Q: The target is a domain of human Neuralized-like protein 4 (NEURL4): TLEFLENHGKNILLSNGNRTATRVASYNQGIVVINQPLVPQLLVQVRIDFLNRQWTSSLVLGVITCAPERLNFPASACALKRAAWLLRGRGVFHNGLKICEKFGPNLDTCPEGTILGLRLDSSGGLHLHVNGVDQGVAVPDVPQPCHALVDLYGQCEQVTIVNP

The starting design is a 98-residue minibinder: DEKEEKIKEIIERAFELVRKGELEEALELIVEAIRLAVENKDKMILHTAIWLIAVIARRLGDPELLEKVLELAEEAYELTEYPIIKVYIASLERALEE

How does it sit on the target?

A: On binder helix 3, W51 lies against target W85, I99, V139 and P140, while R58 forms a salt bridge with target D141. Helix 1 runs along the target strand from L97 to C100, and helix 5 reaches target P143. None of these binders has been made or tested; all structures and binding effects are predictions.

Q: Does E to Y at position 12, with V to L at 55, make the binder stick better?

A: No, predicted binding is worse, so the start remains the parent. Binder E12 hydrogen-bonds to the backbone of target E101, and binder V55 rests on target P140 and D141. The variant cannot be placed reliably, so contacts cannot explain the loss.

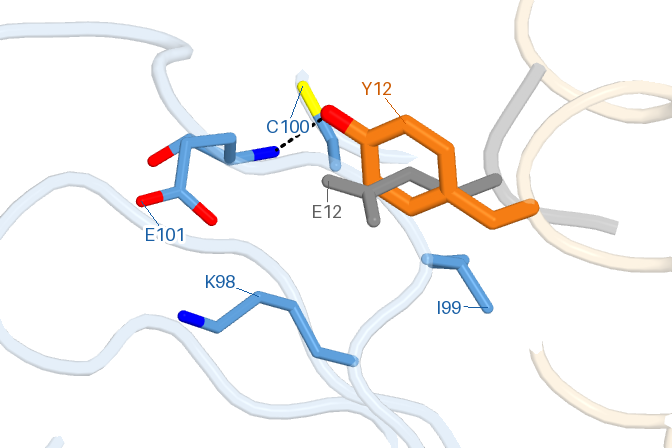
E to Y at position 12 near target K98 to E101, with the old side chain gray, the new one orange and target residues blue. Only one of the repeated predictions is pictured each time, with dashes for its possible hydrogen bonds; some don't hold up in repeat predictions, and the text doesn't count them.

Q: Would I regret ordering M to Q at position 44 with V to Y at 55?

A: No, predicted binding improves greatly, and this becomes the parent. Binder Q44 keeps methionine's contact with target K81 and adds a hydrogen bond to its backbone. Binder Y55 meets target P140 and D141 as valine does, though a ring may cover proline better. Either edit could carry the gain.

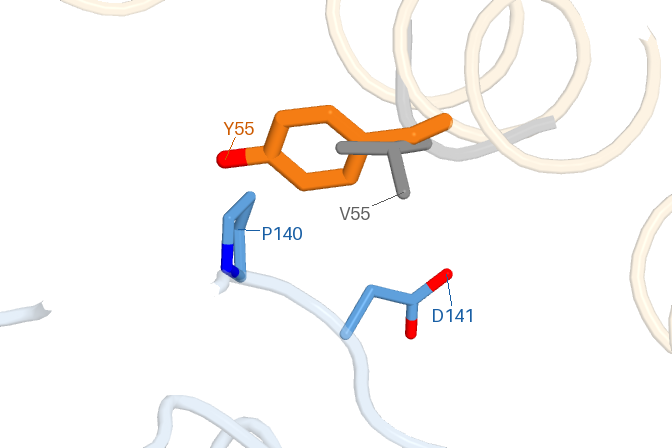
V to Y at position 55, beside target P140 and D141.

Q: Could W to Y at position 51, with V to M at 87, boost affinity?

A: No, predicted binding drops sharply, and the parent stays. Binder Y51 retains target W85 and the hydrogen bond to the D141 backbone, but loses target I99, V139 and P140. Binder M87 only grazes the target. The smaller ring probably underfills this hydrophobic patch, though the round doesn't isolate it.

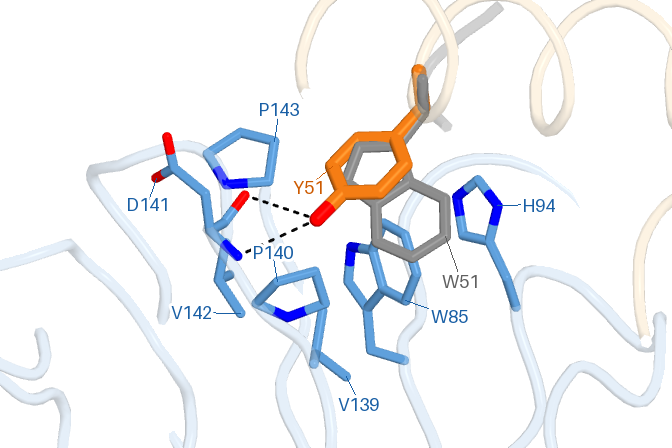
W to Y at position 51, among target W85, H94 and V139 to P143.

Q: I'm thinking about H to T at position 47 and Y to K at 55. Worth it?

A: Probably not; binding is predicted to fall steeply, so neither is kept. In the parent, H47 touches target H94 and hydrogen-bonds to target N95. Threonine may be too short for that, and lysine may cover target P140 poorly, but the variant has no trustworthy pose to check.

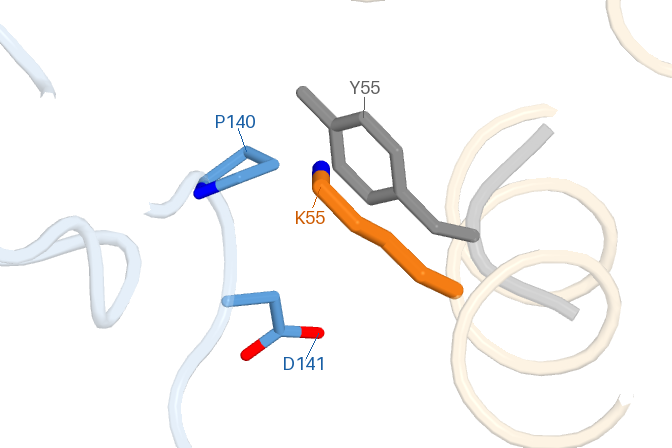
Y to K at position 55, beside target P140 and D141.

Q: Is binding impaired by Q to E at position 44 with V to M at 87?

A: No, it's predicted to be preserved, and the parent stands. Binder E44 trades the hydrogen bond to target K81's backbone for a salt bridge with that lysine. Binder M87 reaches target P143 as binder I84 and Y88 leave it. These exchanges may cancel out.

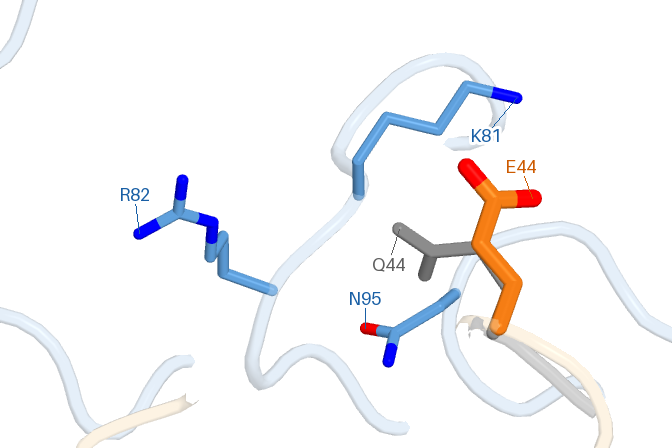
Q to E at position 44, near target K81, R82 and N95.

Q: Does V to I at position 87, with S to N at 91, make it stick better?

A: Yes, predicted binding improves, and both edits enter the parent. Binder I87 reaches target P143, where the shorter valine has no lasting contact. Neither residue at binder position 91 holds onto the target, so isoleucine seems the likelier contributor, though the two aren't separated.

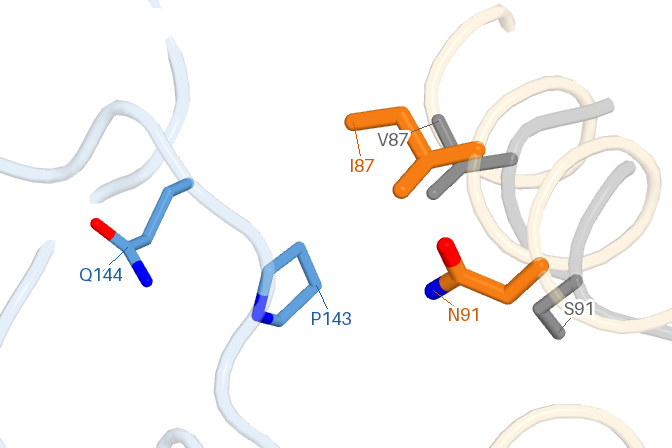
V to I at position 87 and S to N at 91, with target P143 and Q144.

Q: Is E to W at position 12 something I'd regret ordering?

A: Probably; predicted binding gets worse, and the edit is dropped. Binder W12 lies on target I99, C100 and E101, removing a negative charge near E101. But the hydrogen bond to that residue's backbone goes, and binder R19 loses target F103. The bulky ring may unsettle helix 1.

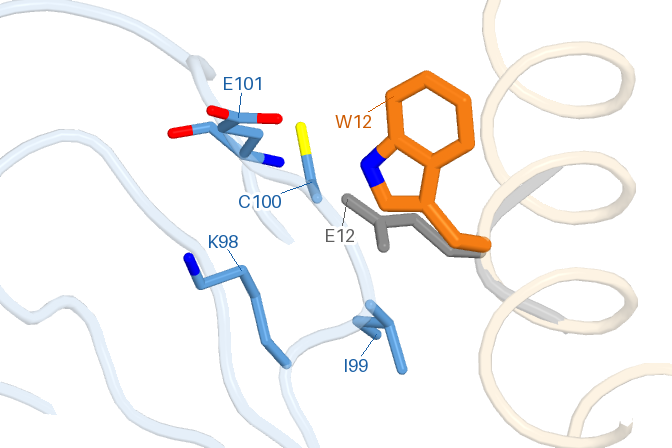
E to W at position 12, beside target K98 to E101.

Q: Could I to M at position 84 boost affinity?

A: No, binding is expected to stay level, so the parent is unchanged. Like isoleucine, binder M84 touches target T65 and P143, and it adds target A83. Binder H47 and Y82 lose target R82, however, perhaps offsetting that.

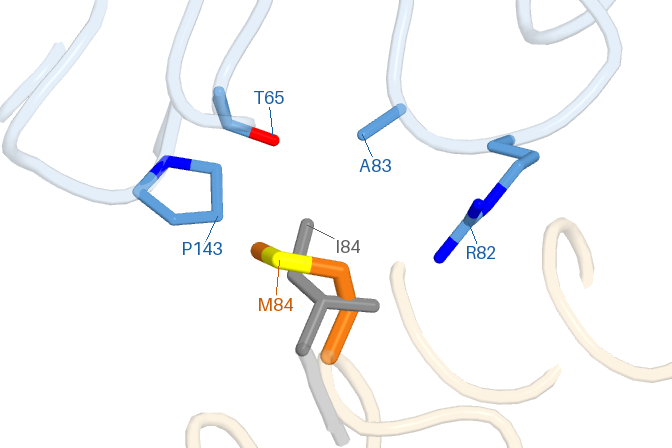
I to M at position 84, among target T65, R82, A83 and P143.

Q: What about I to E at position 84? Worth it?

A: Probably, yes. A gain is predicted, and this becomes the parent. Binder E84 still touches target P143 and now hydrogen-bonds to target T65. A carboxylate can accept a bond from threonine's hydroxyl, which may explain why it outdoes both isoleucine and methionine.

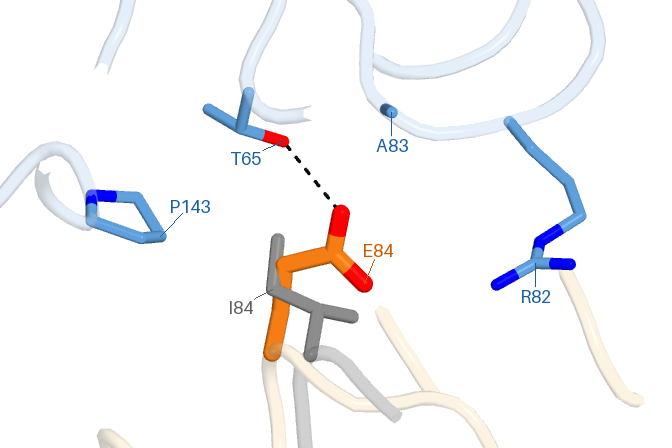
I to E at position 84, among target T65, R82, A83 and P143.

Q: Is binding impaired by H to M at position 47 with W to M at 51?

A: Yes, severely in the prediction, so the parent stays. Binder M47 loses the hydrogen bond to target N95. Binder M51 keeps only target W85, giving up tryptophan's other packing and its hydrogen bonds to the target backbone at P140 and D141. Methionine has neither a broad ring nor a side-chain donor, so both edits may hurt.

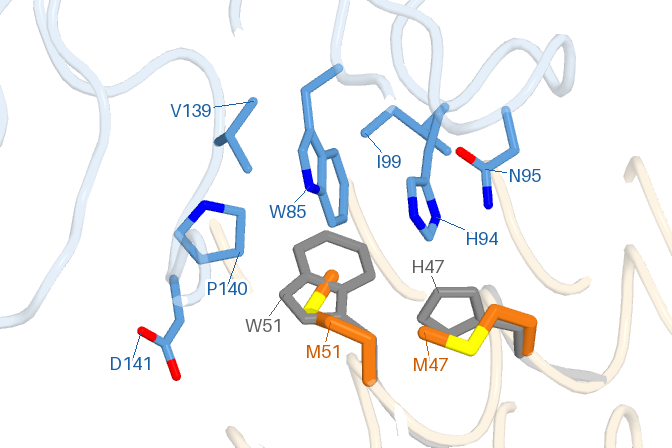
H to M at position 47 and W to M at 51, with target W85, H94, N95, I99 and V139 to D141.

Q: Do E to L at position 12 and H to Q at 47 make it stick better?

A: Yes, predicted binding improves, and both carry forward. Binder L12 gives up the backbone hydrogen bond to target E101 but lies along target K98, I99 and C100, plausibly easing charge repulsion without aromatic bulk. Binder Q47 leaves target H94 but preserves the hydrogen bond to target N95, while binder E84 switches from target T65 to H94. The edits' separate shares are unknown.

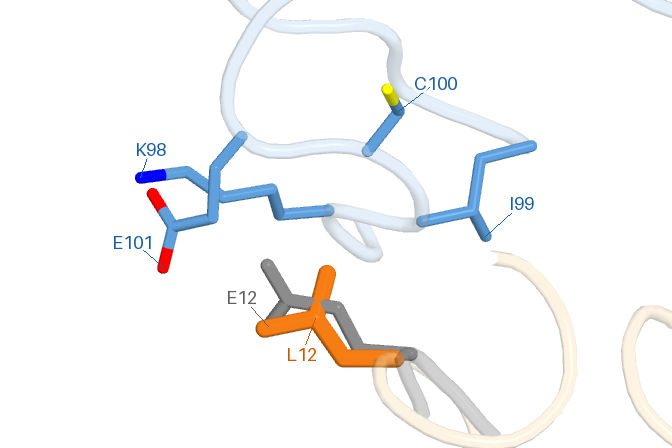
E to L at position 12, beside target K98 to E101.

Q: Would I regret R to H at position 58 with E to Y at 84?

A: Probably; predicted binding weakens, and neither is kept. Binder H58 loses the salt bridge to target D141. Binder Y84 swaps hydrogen bonds with target H94 and N95 for ones with target T65 and C66. The lost charge pair may outweigh tyrosine's new contacts, but either edit could be responsible.

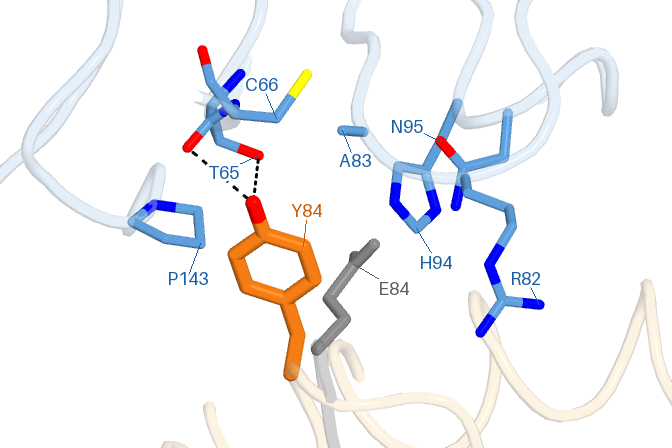
E to Y at position 84, with target T65, C66, A83, H94, N95 and P143.

Q: Could R to M at position 19, with P to E at 83, boost affinity?

A: No, predicted binding stays about level, and the parent remains. Binder M19 exchanges arginine's contact with target F103 and backbone hydrogen bonds to target V137 and A138 for packing on target V137 and P140, possibly an even trade. Binder P83 only brushes target R82, and E83 finds no lasting partner.

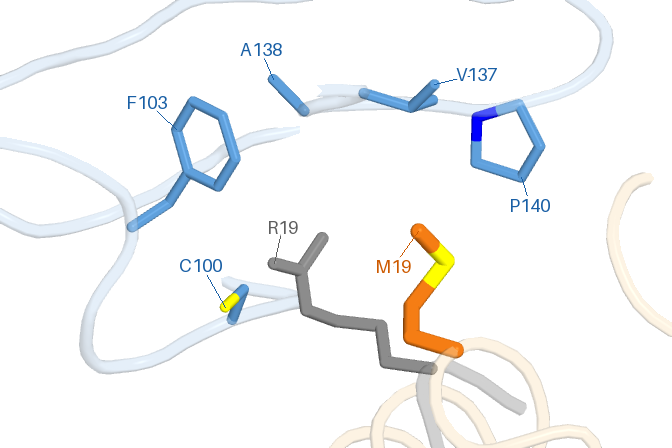
R to M at position 19, near target F103, V137, A138 and P140.

Q: I'm considering K to V at position 8 and Y to W at 55. Worth it?

A: Probably not; binding is predicted to fall, so the parent holds. Binder position 8 still meets target L97, and 55 still meets target P140 and D141, so their own contacts don't explain it. Binder R19 loses its hydrogen bonds to the target backbone, perhaps reflecting a shift in seating.

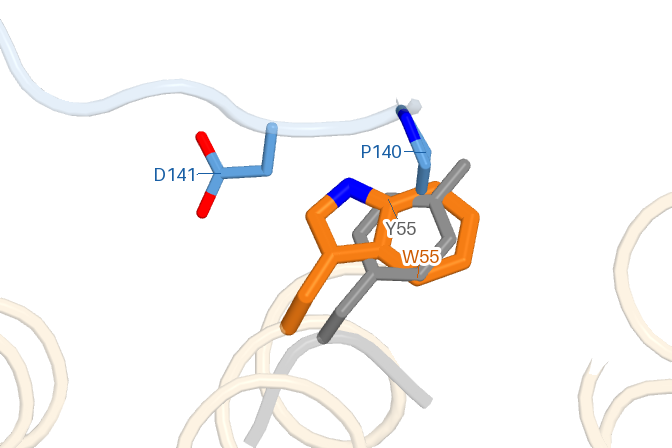
Y to W at position 55, beside target P140 and D141.

Q: Which design is best overall?

A: The current parent, carrying L12, Q44, Q47, Y55, E84, I87 and N91. It has a confidently modelled interface and is predicted to bind far better than the start: DEKEEKIKEIILRAFELVRKGELEEALELIVEAIRLAVENKDKQILQTAIWLIAYIARRLGDPELLEKVLELAEEAYELTEYPEIKIYIANLERALEE

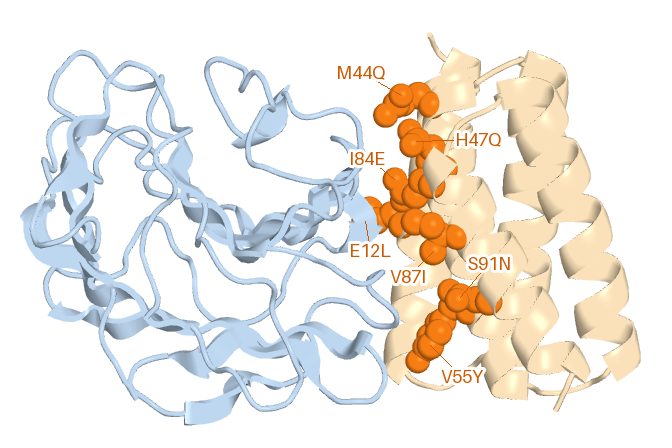
The final complex, with the target pale blue, the binder pale orange and side chains that differ from the start as orange spheres.

Q: So what does this target want from a binder?

A: The predictions favor tryptophan at binder position 51, spanning the hydrophobic patch while hydrogen-bonding to the target backbone. Nearby, they favor binder Y55 over target P140 and binder R58 paired with target D141. Medium-sized aliphatic side chains appear to suit binder 12, along the target strand, and binder 87, against target P143.

Around target K81, H94 and N95, they favor hydrogen-bonding groups: glutamine at binder 44 and 47, and glutamate at 84, the only gain traced to a single edit.

They argue against shrinking binder W51 or putting a large aromatic at 12. Losing the salt bridge at binder 58, or the hydrogen bond at 47, also looks unwise, though much of this evidence comes from paired edits.